Biochemist: The starting design is an antibody Fv against a glutaredoxin from Gammaproteobacteria.

Target: MQADQDKIDIMTKNLSLYNFANCPFCIKVRRFMHESNINIDILDAANDDAHKSDLMNYGGKYQAPCLRITEPNGEDEWLYESDDIISYLRKLTAGN

Starting design: VH: EVQLVESGGGLVKPGGSLRLSCAASGFTFSKSYMHWVRQAPGKGLEWVSSIMPLNGKTYYADSVKGRFTISRDNSGNSLFLQMNSLRVEDTAVYYCARRGSGRSPLIDSTNIFNWGQGTLVTVSS VL: QSVLTQTPSASGTPGQRVTISCSGSRSILRLADVYWFQQFPGAAPQLLIYRNDERASGVPARFSGSKSDTSASLAISGLRSEDEAHYYCAAIDGSLAGFVFGGGTKVTVL

In silico complex, binder last:
Amino acid sequence: MQADQDKIDIMTKNLSLYNFANCPFCIKVRRFMHESNINIDILDAANDDAHKSDLMNYGGKYQAPCLRITEPNGEDEWLYESDDIISYLRKLTAGN
Amino acid sequence: EVQLVESGGGLVKPGGSLRLSCAASGFTFSKSYMHWVRQAPGKGLEWVSSIMPLNGKTYYADSVKGRFTISRDNSGNSLFLQMNSLRVEDTAVYYCARRGSGRSPLIDSTNIFNWGQGTLVTVSS
Amino acid sequence: QSVLTQTPSASGTPGQRVTISCSGSRSILRLADVYWFQQFPGAAPQLLIYRNDERASGVPARFSGSKSDTSASLAISGLRSEDEAHYYCAAIDGSLAGFVFGGGTKVTVL
């Protein structure tokens, strides 16, 4: 419902997904996000040098999917592996 | 203030084992990328191993794969390197190093990259 | 052999400009943020430059960095005797999830 969607949006506002469009592991995460009404930026890391650079220089590995979690102080956390990303998202939104 | 203090270095014969420790303070250890970097006497810096913060994935230089194991204890703010089947060419000062992962231009250099003082490992018969 | 190649030495007199180069393949350097570390004898390395051209806190403006698709450079303008040290370039190798270091350059002040 709209109130539930507003809560999900607030809880996920600091998240972005680095993505390869045709990667099965990325598709798995995007499917989970769709089913869970998670609406976050999907960043093309295959064709956009800025997003590729982010994974290389800050995430530490050029691999997708990767969830970027931005803290209020500007620090970032980088979570790799589709199953770990799904587990994180499930736990984050479970209290709705 | 960020501090990284290595210990556990010493003299060991080829084929032996050592375990290095790094005590960390002054930052959120559980959210940091942690590394071991070594420097043989009179030589340059060589990356040895890394461990990621969130899912704990580990990575190794080819020269140490299968012999060295990096690990972390987040509750004890400690990084470890278990070194097995040691060789003479493993003789080096071993540094604990920390990398921050934030993209913000407001993050100062004390949160970008930090080094410990190093601990000497000597492998000799 | 190092993935990042530095000349082993450079020298200058006080007041001169010294440039240290760090070269590598386009696949390593084109999108890499390059770090520079300064190491005095008997001491641990210290961060000097990060993100190609940003000085660490407390680093004098006479140190500057730059980068192209296949090389990075560290320049020391107004060379001083206290700049005598080893200088290392480094980058993250995104395929290995680890760092690669240049072989280091010893700067001698004559």

Numbering runs sequentially along each chain. How does the Fv sit?

Structural biologist: Its VH loops meet an acidic stretch of the target, from Glu71 to Glu77, while its VL loops lie along the helical region around Met56 and Asn57. Binder residues carry VH or VL here; the rest are the target's. Every structure and effect on binding comes from computation, not experiment.

Biochemist: Each step is compared with the reference, the best design so far. The first combines VH L54V with VL A32S and I92N. VH Leu54 rests on Glu77 and Leu79, VL Ala32 grazes Asn57, and VL Ile92 covers Asn57 and Gly60. Does binding drop?

Structural biologist: Yes, predicted binding drops. VH Val54 no longer reaches Leu79, VL Ser32 stays marginal, and VL Asn92 trades packing for a hydrogen bond to Asn57. Reduced nonpolar contact may be responsible.

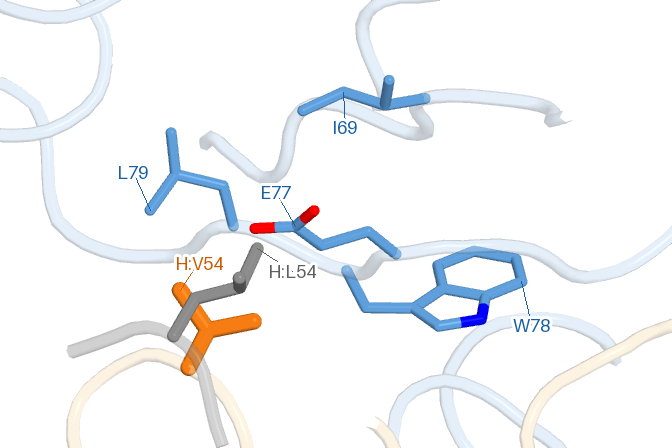
VH L54V near target Glu77 and Leu79, with the old side chain gray, the new one orange and target residues blue. The close-ups each come from a single predicted structure, whose polar contacts are dashed; the text follows the consensus of the predictions, so the two can differ.

Biochemist: VH Gly102 only skims Tyr58 and Gly74 through Asp76. Does VH G102S gain or lose affinity?

Structural biologist: It gains predicted affinity and becomes the reference. The serine lies against Glu75 and hydrogen-bonds to the Asp76 backbone, probably securing CDR-H3 to this strand.

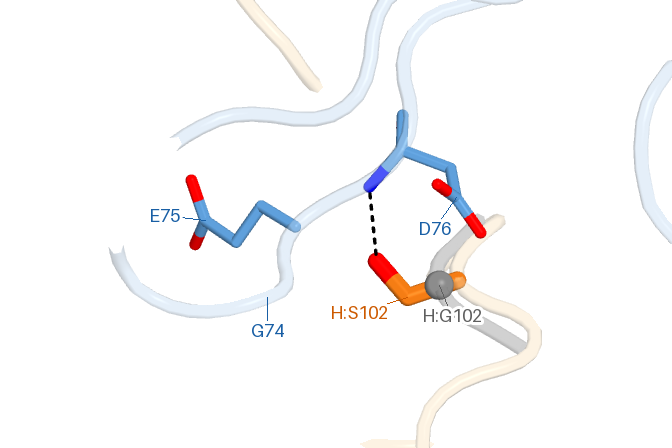
VH G102S beside target Gly74, Glu75 and Asp76.

Biochemist: Next come VH R103I and VL A32L and F99L. VH Arg103 lies against Asp54, Tyr58, Arg68 and Trp78 and salt-bridges Asp76. VL Ala32 brushes Met56 and Asn57; VL Phe99 has no lasting contact. Is the target held more firmly?

Structural biologist: Yes, more firmly in the model, and all three carry forward. VH Ile103 keeps the packing, giving up the salt bridge but removing a positive charge beside Arg68. VL Leu32 makes a hydrophobic contact with Met56, while VL Leu99 stays uninvolved. This step alone cannot apportion credit.

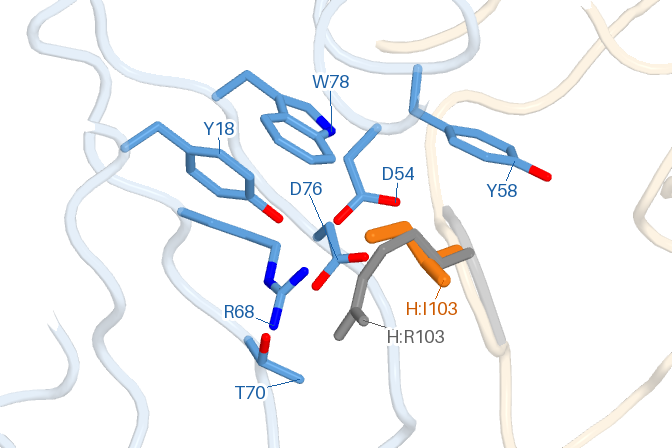
VH R103I among target Asp54, Tyr58, Arg68 and Trp78.

Biochemist: VH I103R puts arginine back where isoleucine meets Asp54, Tyr58, Arg68 and Trp78. Does binding fall?

Structural biologist: No, it is predicted to hold steady, and the reference keeps isoleucine. Arginine salt-bridges Asp54, perhaps offsetting repulsion from Arg68. This suggests that the preceding gain comes mainly from the VL mutations.

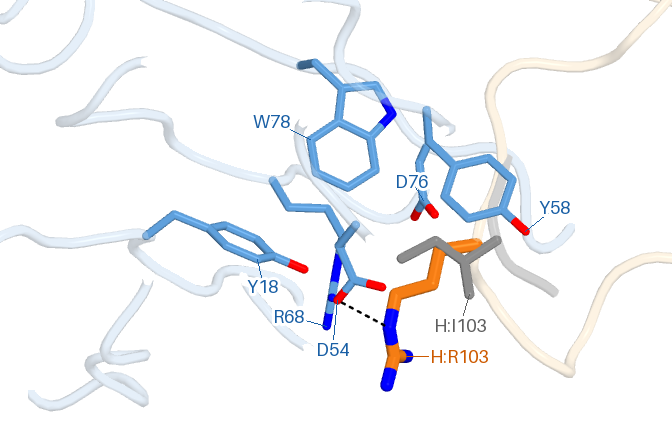
VH I103R among target Asp54, Tyr58, Arg68 and Trp78.

Biochemist: VH Thr28 hydrogen-bonds to Glu75, VH Ile103 sits against Tyr58 and Trp78, and VL Leu32 touches Met56. What happens to affinity with VH T28D and I103W plus VL L32Y?

Structural biologist: Predicted affinity falls sharply. The Fv cannot be placed reliably, so its new contacts are unknown. Aspartate might repel Glu75, and the larger rings might not fit.

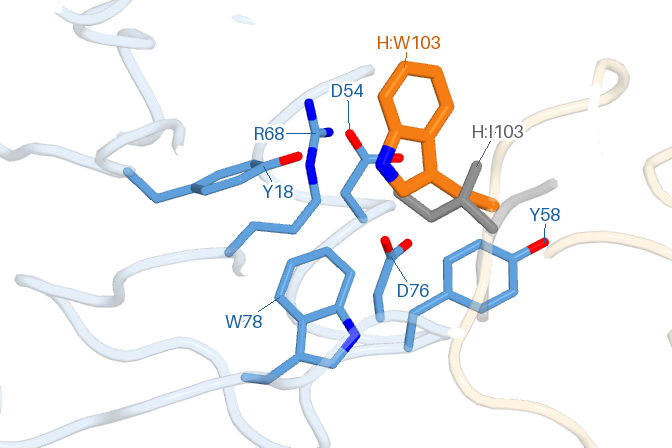
VH I103W with target Tyr58, Arg68 and Trp78.

Biochemist: Consider VH S104A and P105Q with VL R30K. Both VH residues skim the region around Gly74, while VL Arg30 pairs with Asp49, close to Lys52. Is the grip firmer?

Structural biologist: No, about as firm by prediction, so the reference stands. The VH Ala104 backbone hydrogen-bonds to Asp76, VH Gln105 grazes Gly74, and VL Lys30 loses the salt bridge. These effects may be small or may cancel.

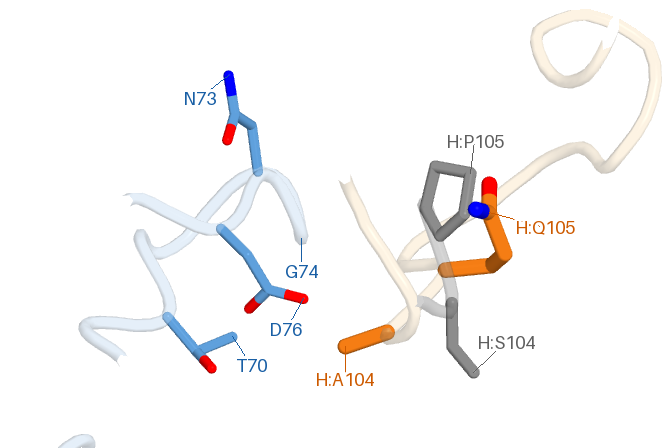
VH S104A and P105Q near target Asn73, Gly74 and Asp76.

Biochemist: VL Arg51 leans on Tyr58 and hydrogen-bonds to it, and VL Leu96 covers Met56, Gly60 and Lys61. Does binding drop with VL R51N and L96A?

Structural biologist: Yes, computed binding drops steeply. VL Asn51 scarcely reaches Tyr58, and VL Ala96 only brushes Gly60. Both seem too short to replace the lost contacts.

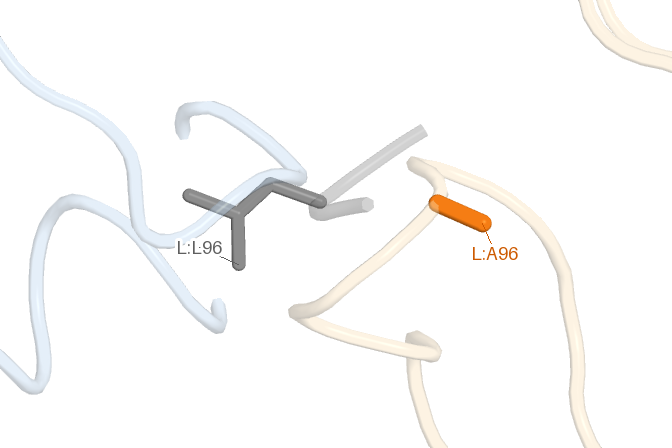
VL L96A, with the old binder laid onto the new pose and no target residue near enough to draw.

Biochemist: VH Arg99 hydrogen-bonds to the Asn57 backbone, VH Ile103 meets Tyr58 and Trp78, and VH Ile107 touches Asn73. Do VH R99F, I103F and I107S raise or lower affinity?

Structural biologist: They lower predicted affinity greatly, leaving no trustworthy arrangement to inspect. A phenylalanine side chain cannot supply arginine's hydrogen bond, and the rings may crowd the loop, but that is conjecture.

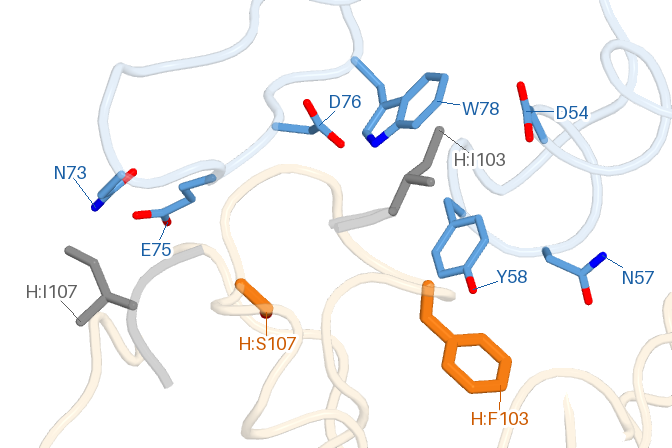
VH I103F and I107S, laid onto the earlier design's pose, near target Tyr58, Asn73 and Trp78.

Biochemist: VH Leu106 rests on Asn73 and Gly74, with a backbone hydrogen bond to Asn73, which VH Ile107 also touches. Do VH L106F and I107P tighten the hold?

Structural biologist: No, the modelled hold is far weaker. The Fv shifts, VH Phe106 lies on Glu75, and VH Pro107 makes no persistent contact. Proline's restricted backbone or phenylalanine's bulk may reshape CDR-H3.

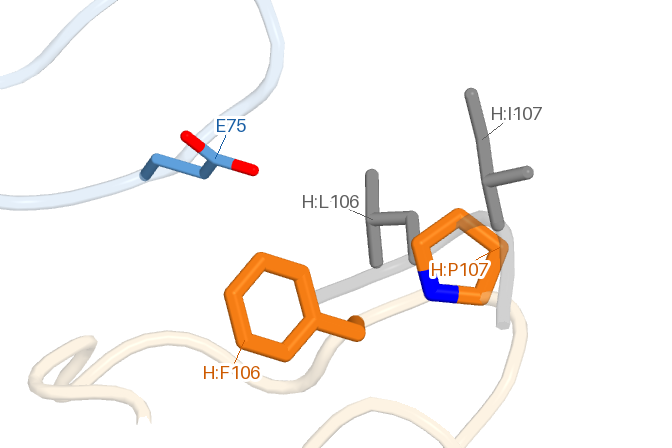
VH L106F and I107P near target Glu75, with the old binder laid onto the new pose.

Biochemist: Now take VL R30K, L31H and L96D. VL Arg30 pairs with Asp49, VL Leu31 contacts Asp49, Lys52 and Met56, and VL Leu96 covers Met56, Gly60 and Lys61. Does binding decline?

Structural biologist: Yes, the predicted decline is large. VL His31 preserves leucine's contacts, but VL Lys30 hardly meets Asp49 and VL Asp96 merely grazes Gly60. Since VL R30K appears in a neutral step, the likelier cause is putting a short, charged side chain at a nonpolar contact.

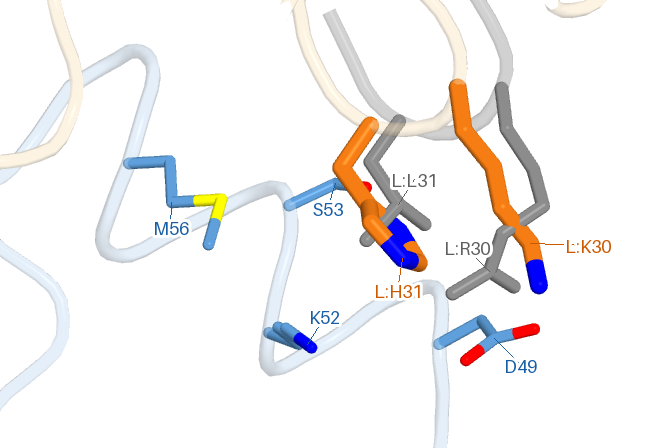
VL L31H and R30K beside target Asp49, Lys52, Ser53 and Met56.

Biochemist: In the reference, VH Leu54 just brushes Trp78, VH Ser102 engages Glu75 and Asp76, and VH Ile107 touches Asn73. Is affinity gained or lost with VH L54Y, S102Y and I107V?

Structural biologist: Lost, according to the prediction. VH Tyr54 settles on Trp78 and VH Val107 on Gly74, but VH Tyr102 loses the hydrogen bond to the Asp76 backbone. Its ring may be too large to nestle against the strand.

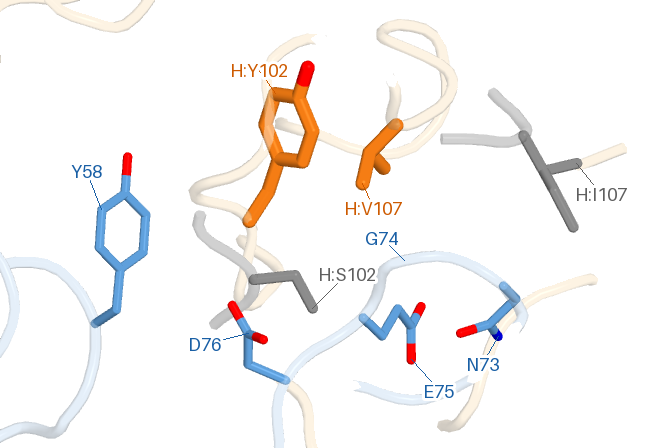
VH S102Y and I107V near target Tyr58 and Asn73 through Asp76.

Biochemist: VH Leu54 makes only glancing contact with Trp78, as VH Gly100 does with Tyr58. Do VH L54R and G100T leave the target bound more firmly?

Structural biologist: Yes, firmer binding is predicted, and this becomes the reference. VH Arg54 salt-bridges Glu77, while VH Thr100 still only skims Tyr58. Matching the acidic strand with a positive charge is the plausible explanation, though neither mutation is tested alone.

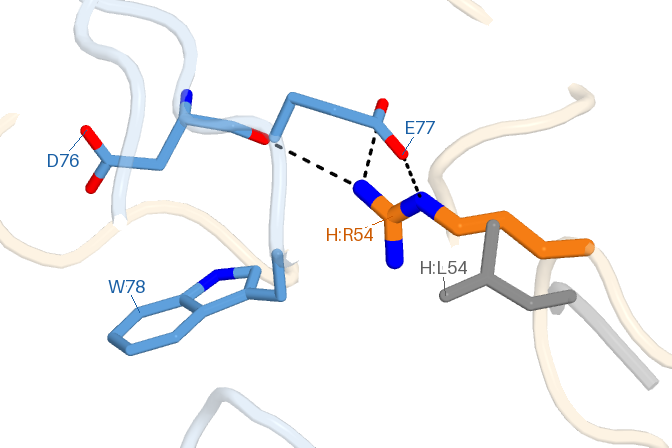
VH L54R beside target Asp76, Glu77 and Trp78.

Biochemist: VH Ser102 fits against Glu75 and Asp76, bonding to the latter's backbone. Does binding drop with VH S102N?

Structural biologist: Yes, it drops in the model. Asparagine keeps the hydrogen bond and the Glu75 contact but loses the packing against Asp76, suggesting that serine's compact shape matters too.

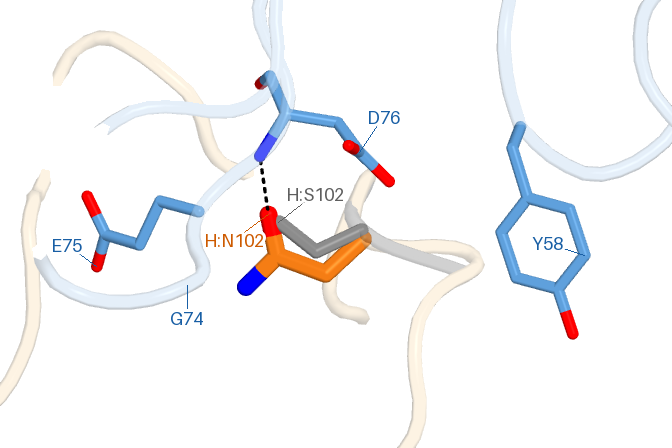
VH S102N near target Tyr58, Glu75 and Asp76.

Biochemist: VH S102G replaces that same serine, and VL L96E replaces the leucine over Met56, Gly60 and Lys61. Which way does affinity move with both?

Structural biologist: Computed affinity falls a long way. VH Gly102 only skims the strand, and VL Glu96 finds no stable partner. Both losses probably contribute.

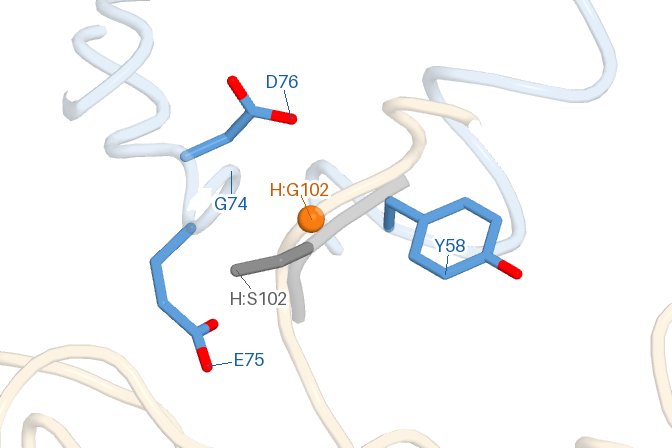
VH S102G near target Gly74, Glu75 and Asp76.

Biochemist: VH Tyr33 hydrogen-bonds to the backbones of Tyr58 and Gly60, VH Ile103 meets Tyr58 and Trp78, and VL Leu96 covers the Met56 patch. Is binding firmer with VH Y33S and I103L plus VL L96D?

Structural biologist: No, it is expected to be much weaker. VH Leu103 reproduces isoleucine's contacts, whereas VH Ser33 and VL Asp96 both disengage, making them the likelier causes.

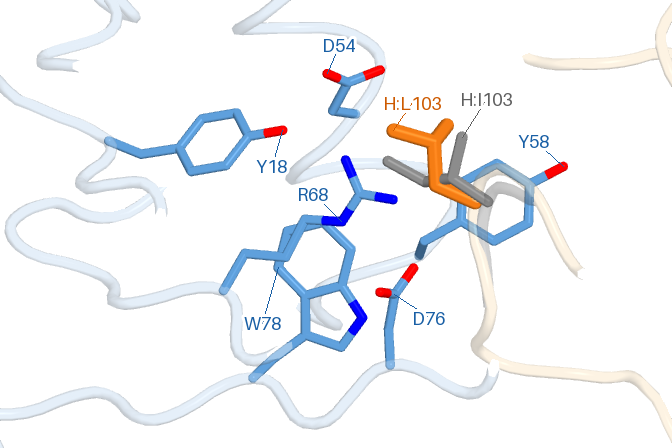
VH I103L among target Asp54, Tyr58, Arg68 and Trp78.

Biochemist: Which design comes out best overall?

Structural biologist: The one carrying VH L54R, G100T, G102S and R103I with VL A32L and F99L. It is predicted to bind far better than the start, and its interface is modelled with confidence.

Final design: VH: EVQLVESGGGLVKPGGSLRLSCAASGFTFSKSYMHWVRQAPGKGLEWVSSIMPRNGKTYYADSVKGRFTISRDNSGNSLFLQMNSLRVEDTAVYYCARRTSSISPLIDSTNIFNWGQGTLVTVSS VL: QSVLTQTPSASGTPGQRVTISCSGSRSILRLLDVYWFQQFPGAAPQLLIYRNDERASGVPARFSGSKSDTSASLAISGLRSEDEAHYYCAAIDGSLAGLVFGGGTKVTVL

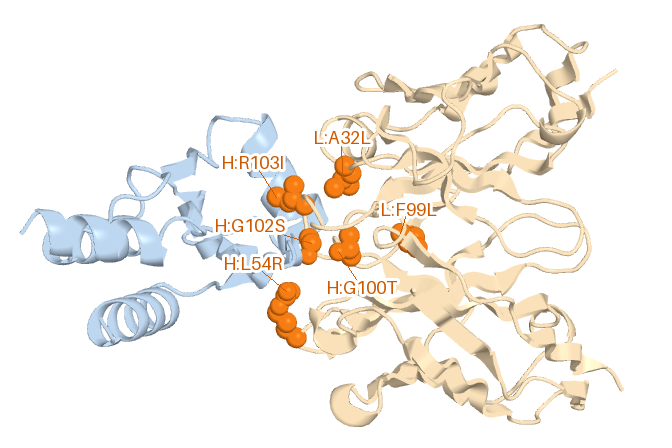
The whole final complex, with the target pale blue, the binder pale orange and side chains that differ from the start as orange spheres.

Biochemist: So what does this target want from a binder?

Structural biologist: Along the acidic strand, the predictions favor a small hydrogen-bonding side chain at VH 102, where serine beats both glycine and asparagine in single mutations. Positive partners nearby also appear suitable: VH Lys31 for Glu71 and Glu75, and VH Arg54 for Glu77. VH 103 accepts isoleucine or arginine against Tyr58 and Trp78.

Around the helix, they favor leucines at VL 32 and VL 96 against Met56, and side chains long enough to hydrogen-bond with Asn57, Tyr58 or Gly60, as VH Tyr33, VH Arg99 and VL Arg51 do.

They disfavor small or acidic residues at VL 96, aromatic rings at VH 102 or VH 103, and proline at VH 107. Those warnings come from combined mutations, so they are less certain, though every variant that gives up VL Leu96 is predicted to bind far worse.